Fitting a helical minibinder to a bacterial Smr domain-containing protein

A surface that mixes greasy side chains with charged ones asks two things of a binder: cover the hydrophobic parts, and leave the charges with either water or a suitable partner. The site on this bacterial Smr domain-containing protein posed that problem, with leucines and valines lying among lysines and acidic residues.

The target sequence: MSFSEGDAVTVIKLKKEGVIQKALRGGGYRVAINQLCITCKEDELKASTAVQSGAHRQKRGVKKLASAQVKEIDLHGQSVEKAKELVLEFINQGVLSGETRLHIIHGHGSGKVKTGVHSLLSTLDVAKRFEISRTNSGVTVVYL

The starting design, a 64-residue minibinder with three helices: QSGLSPDERMERAFARMPEALQELVLNFMAVFMKRDAGDSLEKIFEKAYRNASIVYESRLRAAQ

Folding the sequences together gives this model.
């Protein structure tokens, strides 16, 4: 039932693999999930058969970048409300994929979609900065 | 509670989140731990929660 430093565990509620970093005074454990450390109670963890034997389990095997390809989403024809929903999901997918830069195609029209998307982006810490593309004013470039 | 350490507060807050929100928080924490390695774990958790909550609530509205 107890765990030791280096033990592979599953964080049950998160369905994520982690590694015990240390036992904490007063019970519980500091658990690393990828590069994140969180505190978990013993009953939130179970032993994992996925020992860190898989050197290829994570980003090492996929460190080979998709060369200079930049992921993009086209918001043409969308309402402002729908465009914001799509952008939020697109940003989340980019975070999961480890992207550093995304392109949002909103077009030139009235600017309503552009303005709405920019308002949304300004509220997101993951969007460190964004700017209109220098070569296409219908595109916003988002840096993650 | 005023008697909880920062780690205990974060754990309690995280445990009470819906599963979908927990997933989002972890994903944003991964981003912030890499990009803002100098920030404390508590600060990283707070930023991740803010961003994850925005996305989560947008998804709830879309499901209506």

Nothing here was measured experimentally; all structures and binding effects are computational predictions. A script chose the mutations, and each design was built on and compared with the best so far, called the baseline.

The first design combined Q22Y and R35I in helix 2 and was predicted to bind worse than the baseline. Binder Gln22 had made no lasting contact, but Arg35 had hydrogen-bonded to the backbone of target Val126 and rested against Lys128 and Leu144. Isoleucine cannot make that side-chain bond, a plausible cost, although the variant could not be placed reliably and neither mutation was isolated.

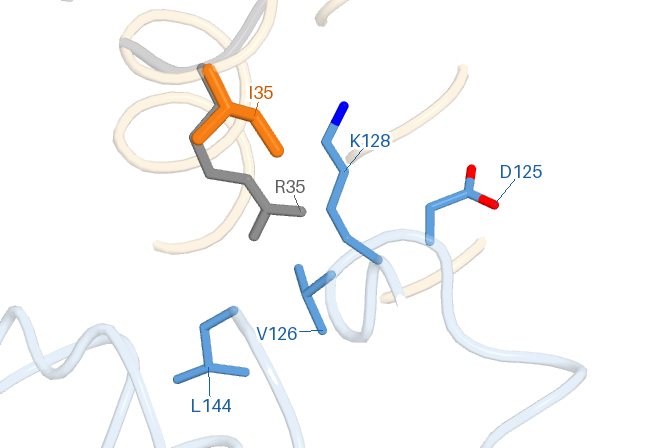
R35I laid onto the earlier pose, with the old side chain gray, the new one orange, and target Asp125, Val126, Lys128 and Leu144 blue. Dashes in these pictures mark polar contacts in a single prediction; the text follows the consensus of the predictions, so the two can differ.

In the modelled complex, N51L in helix 3 was roughly affinity-neutral, and the baseline stayed. Binder Asn51 had hydrogen-bonded to both the side chain and backbone of target Asp125. Leucine has no amide to do this, and with its pose uncertain, the contacts did not explain the tolerance.

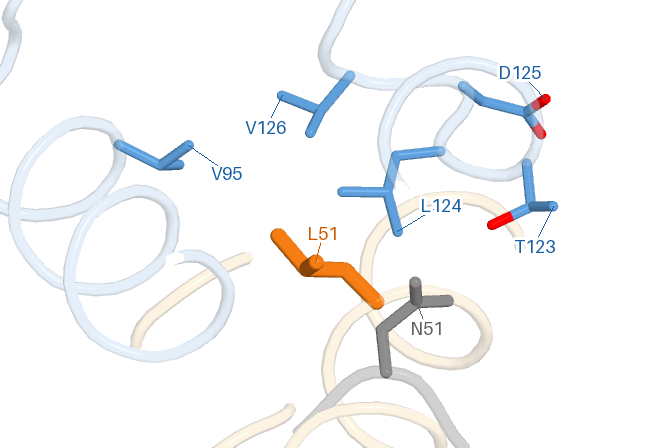
N51L with target Val95 and Thr123 through Val126.

The calculation placed V55I, also in helix 3, far above the baseline. Binder Val55 had only grazed target Leu88, whereas isoleucine settled against Leu88 and Asn92, and binder Phe28 gained contact with target Val95. One extra carbon apparently filled a gap beside the target helix. V55I was carried forward.

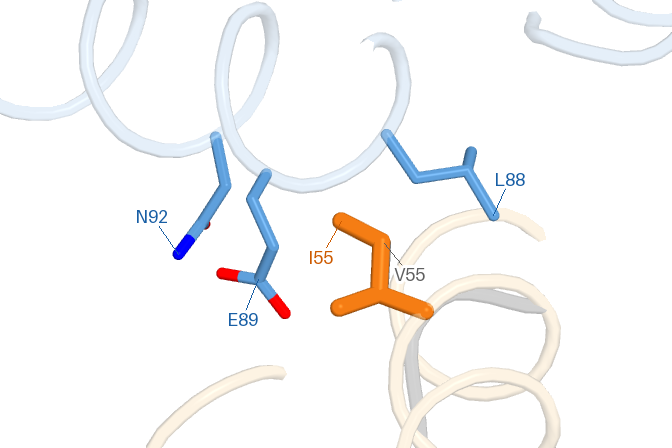
V55I with target Leu88, Glu89 and Asn92, the old binder laid onto the new pose.

K47N in helix 3 was predicted to lower affinity sharply. Binder Lys47 had lain against target Asp125, which the shorter asparagine hardly reached, and binder Asn51 lost its bond to that aspartate's side chain. A long, positive residue probably suited this acidic spot better.

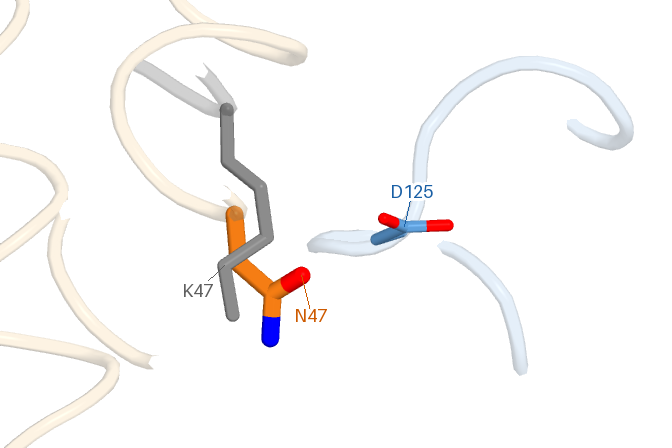
K47N beside target Asp125.

The design with E23D in helix 2 and L41I in helix 3 behaved computationally much like the baseline and was not kept. Neither original residue had held a steady contact. In a shifted pose, binder Asp23 formed a salt bridge with target Lys16, binder Glu11 formed another with target Arg30, and binder Ile41 brushed target Gln35. Exposed salt bridges often yield little, because water already satisfies both charges.

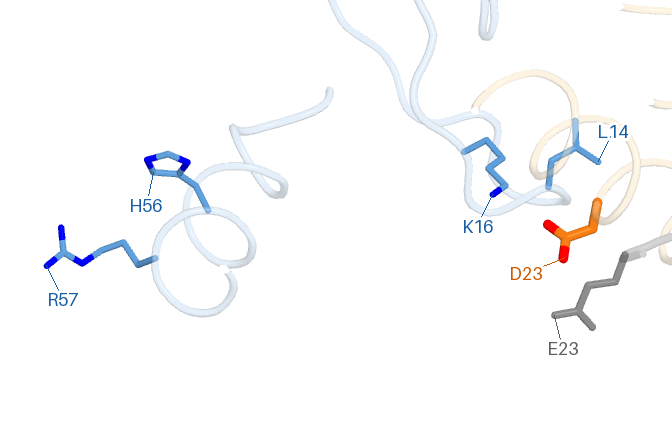
E23D with target Leu14, Lys16, His56 and Arg57.

Together, R35L and R50S badly hurt predicted binding. They removed the group that bonded to the backbone of target Val126 and the helix 3 charge that paired with target Asp125. No dependable pose emerged, so a weakened hold on that loop was only an inference.

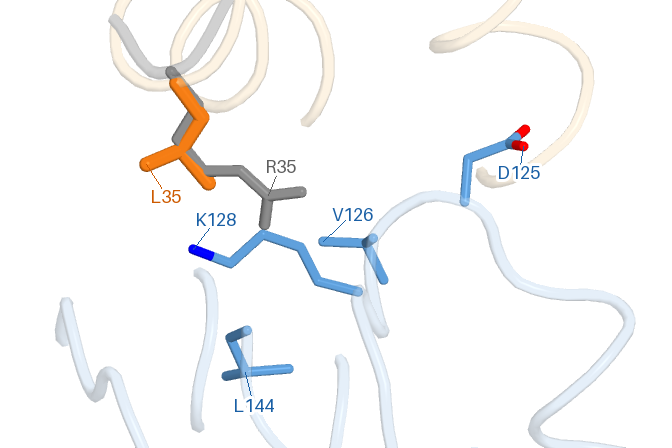
R35L laid onto the earlier pose, with target Asp125, Val126, Lys128 and Leu144.

According to the prediction, N51A bound far worse than the baseline. Binder Asn51 by now bonded to the backbones of target Asp125 and Val126 as well as the aspartate side chain, while alanine scarcely reached Val126. Since leucine had been tolerated on the earlier baseline, lost bulk may have mattered alongside lost hydrogen bonds.

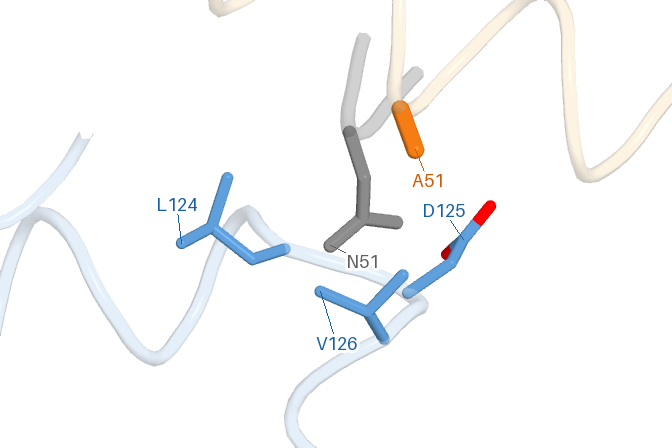
N51A with target Leu124, Asp125 and Val126.

For the modelled complex, N51K was a strongly affinity-reducing mutation. Lysine might seem a natural partner for target Asp125, but asparagine's close contacts gave way to an unresolved pose. Perhaps a long, charged chain could not fit where the more compact asparagine or leucine could.

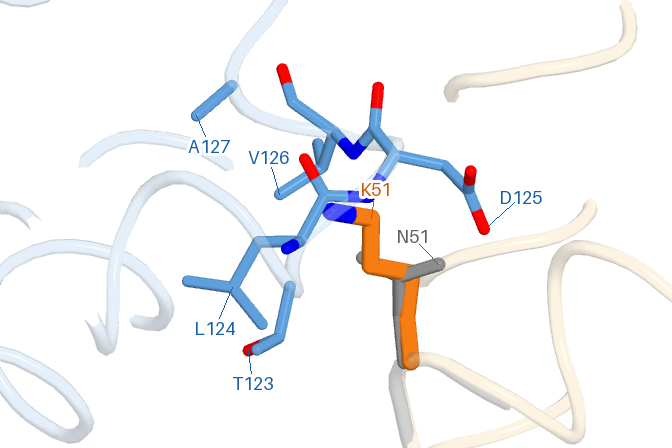
N51K laid onto the earlier pose, with target Thr123 through Ala127.

Computation put F28W, in helix 2, far below the baseline. Tryptophan kept phenylalanine's contacts with target Val95 and Val126 and added a hydrogen bond to Asn92. However, the pose shifted, and binder Asn51 lost contacts along target Leu124 to Val126. The larger ring seemed to gain its bond at the expense of the surrounding fit.

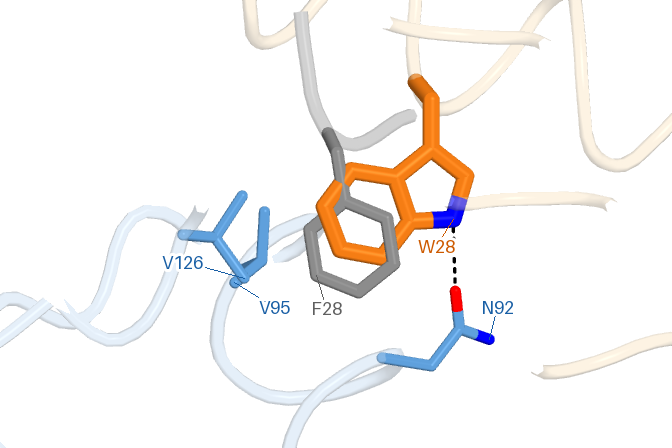
F28W with target Asn92, Val95 and Val126.

R50E came out of the prediction as affinity-lowering. The salt bridge to target Asp125 vanished, the binder moved, and its Arg35 and Asn51 lost some contacts with the same loop. Repulsion between the two acids was a likely cause, and new contacts elsewhere did not compensate.

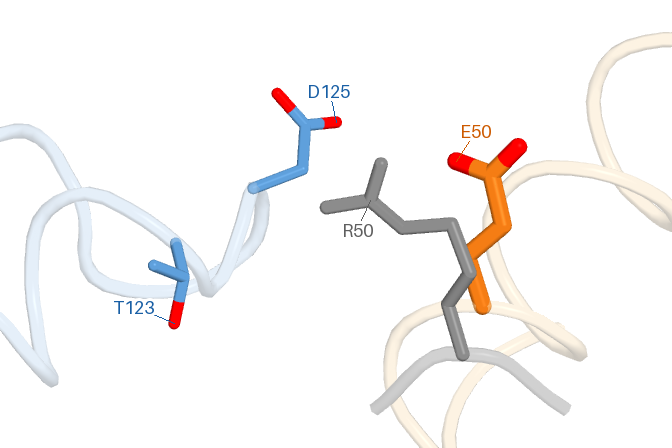
R50E with target Thr123 and Asp125.

With L26Q and I55V, the design behaved as a weaker binder in the model. Binder position 26, in helix 2, made no steady contact before or after. Valine at 55 gave up isoleucine's packing against target Leu88 and Asn92, only skimming Leu88 and Glu89 in a shifted pose. Given the earlier V55I result, this reversal was the likelier cause.

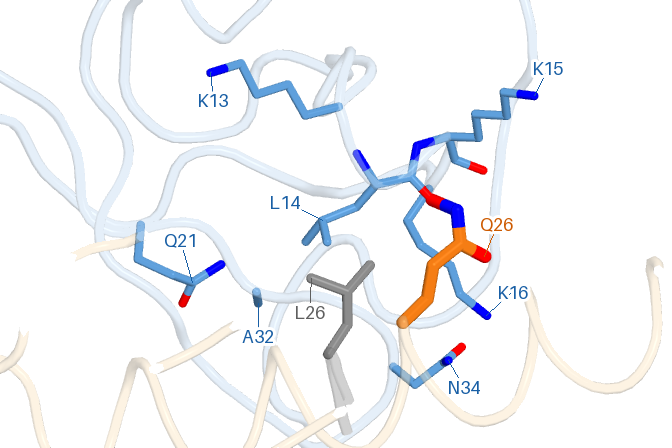
L26Q with nearby target residues, including Lys13, Leu14, Lys15 and Lys16.

Pairing A15V in helix 1 with E23D was about neutral for predicted binding, so neither was kept. Binder Val15 lightly touched target Leu14 and Ile38, where alanine had made no steady contact. The pose shifted, and binder Asp23 and Glu11 again paired with target Lys16 and Arg30, respectively, without a net benefit.

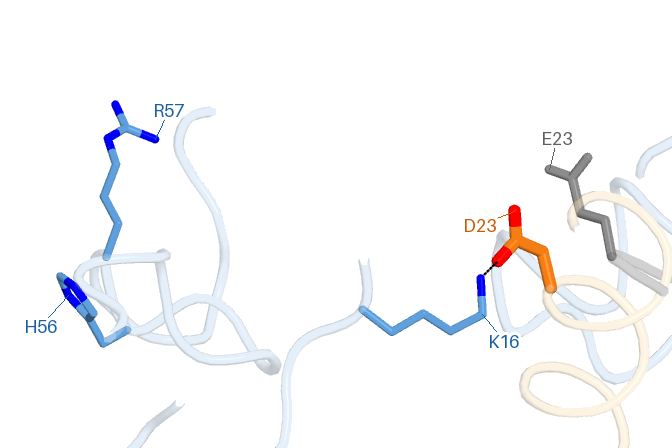
E23D with target Lys16, His56 and Arg57.

The design carrying K34R and S58R was predicted to bind far worse than the baseline. Binder position 34 stayed off the target. In helix 3, Arg58 lay against target Glu85, Leu88 and Glu89, a patch serine had hardly reached, while binder Asn51 lost contact with target Leu124. These contacts did not readily explain so large a drop.

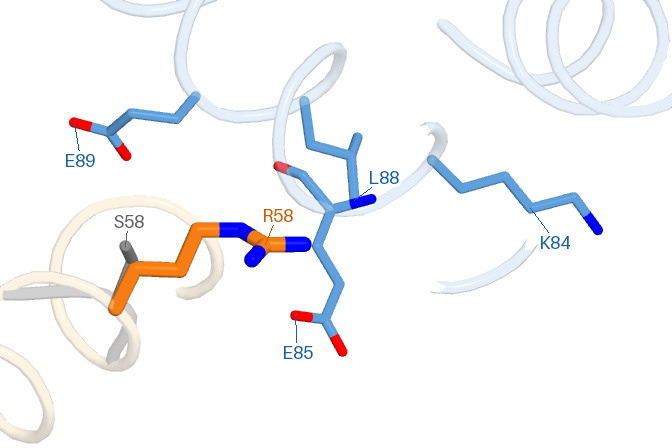
S58R with target Lys84, Glu85, Leu88 and Glu89, the old binder laid onto the new pose.

In the computed complex, V25F in helix 2 was affinity-enhancing. Valine had made no lasting contact, but phenylalanine reached target Leu36. As the pose adjusted, binder Phe14 also met that leucine, and binder Glu11 paired with target Arg30. Covering the leucine with aromatic rings probably helped, and V25F joined V55I in the baseline.

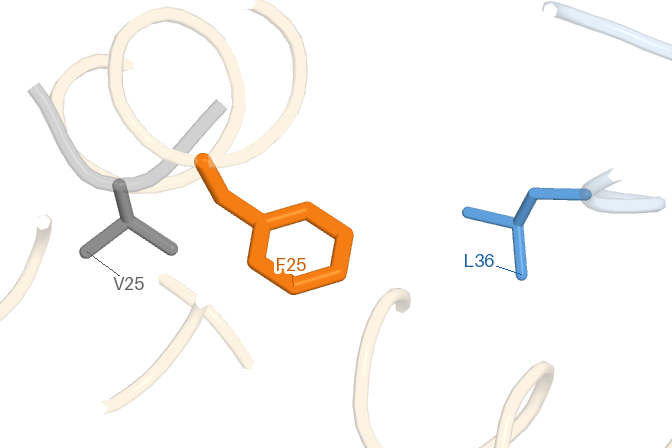
V25F beside target Leu36.

The prediction placed M29Y with V31F, both in helix 2, above the baseline. Binder Met29 had merely brushed target Leu36, while tyrosine lay against Leu36 and Asn34. Binder Phe31 kept valine's contact with target Val95 and extended to Val126 and Leu144. Both rings plausibly buried more surface, though their contributions could not be separated. Both were carried forward.

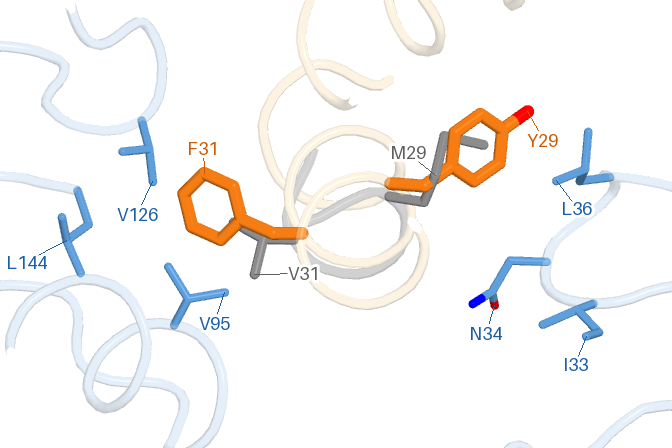
V31F and M29Y with target Ile33, Asn34, Leu36, Val95, Val126 and Leu144.

R50A with I54L was computed to be roughly affinity-preserving and was not adopted. Binder Leu54 kept isoleucine's contact with target Leu88 but not Leu124. Target Asp125 lost both its salt bridge and its hydrogen bonds with binder Asn51. Those interactions were apparently dispensable here, which suggested that R50E had suffered from more than a missing bridge.

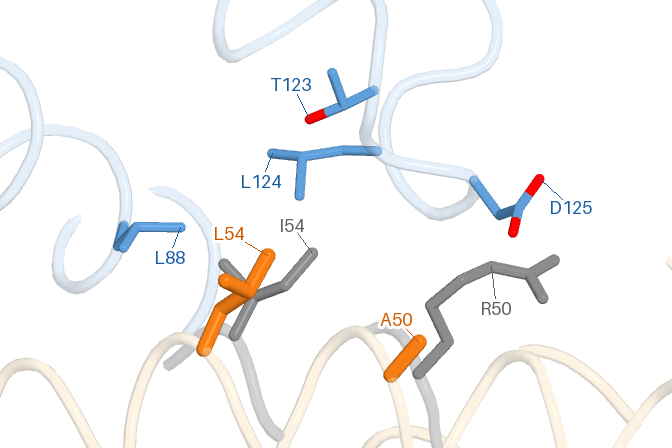
I54L and R50A with target Leu88, Thr123, Leu124 and Asp125.

M33Q in helix 2 behaved in the model as a binder about equal to the baseline, which was retained. Methionine had rested on target Gln35, whereas glutamine lay against Asn34 and bonded to its backbone. Binder Glu11 meanwhile lost a bond to the backbone of target Thr39, so the changes may have cancelled.

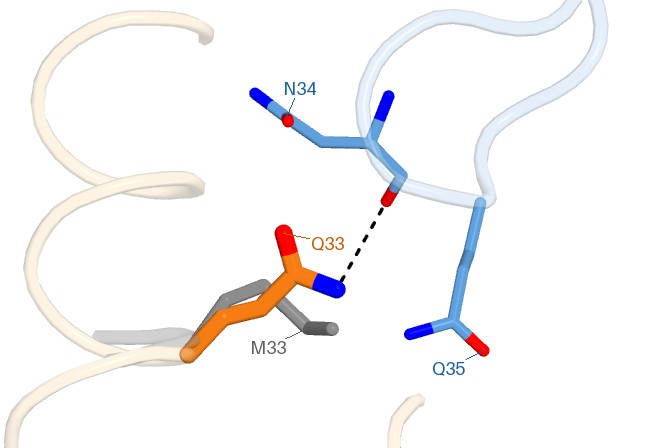
M33Q with target Asn34 and Gln35.

F31E severely hurt predicted binding. Of the ring's partners, target Val95, Val126 and Leu144, glutamate kept only Val95. Binder Arg35 also lost its bond to the backbone of target Asp125 and sat near the like-charged Lys128. Putting a carboxylate against a hydrophobic patch probably cost both packing and hydration.

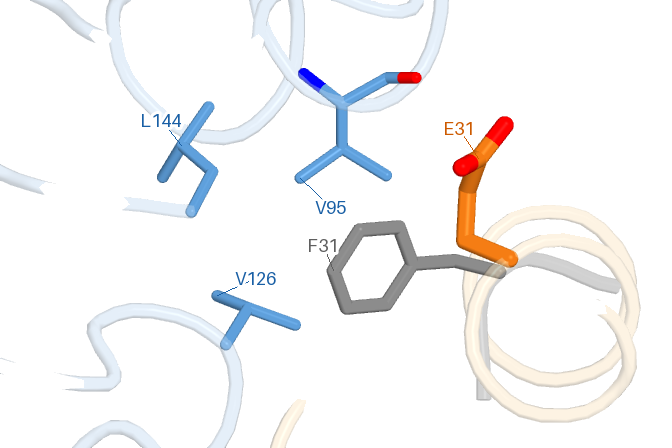
F31E with target Val95, Val126 and Leu144.

The best design therefore carried V25F, M29Y, V31F and V55I. It was predicted to bind far better than the start, with a confidently modelled interface.

Its sequence: QSGLSPDERMERAFARMPEALQELFLNFYAFFMKRDAGDSLEKIFEKAYRNASIIYESRLRAAQ

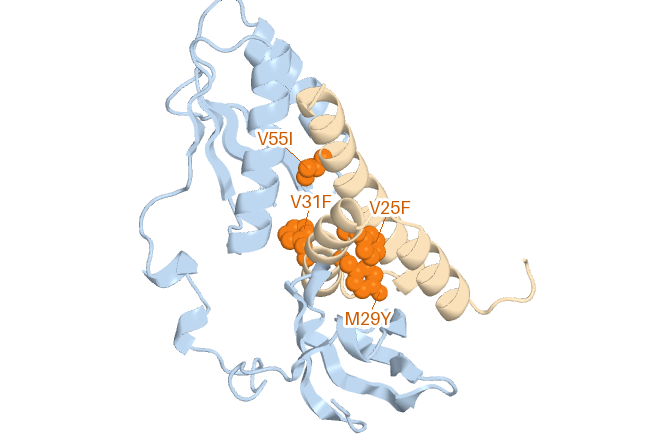
The final complex, with the target pale blue, the binder pale orange and the side chains changed from the start as orange spheres.

The predictions favored well-fitted hydrophobic side chains on the binder: isoleucine at 55 against target Leu88 and Asn92, and the combination of tyrosine at 29 on target Leu36 with phenylalanine at 31 across target Val95, Val126 and Leu144. They also favored phenylalanine at 25, although its contact with target Leu36 did not persist in the final model. Around the target's Asp125 and Val126 loop, they favored keeping binder Phe28, the compact amide of Asn51, the long, positive Lys47 and probably Arg35, which was never changed alone.

On the binder, they disfavored acids at 31 and 50, tryptophan at 28, asparagine at 47, alanine or lysine at 51, and the paired arginines at 34 and 58. Added salt bridges and hydrogen bonds did not reliably raise predicted affinity, while every adopted mutation extended a nonpolar or aromatic side chain over more of the target.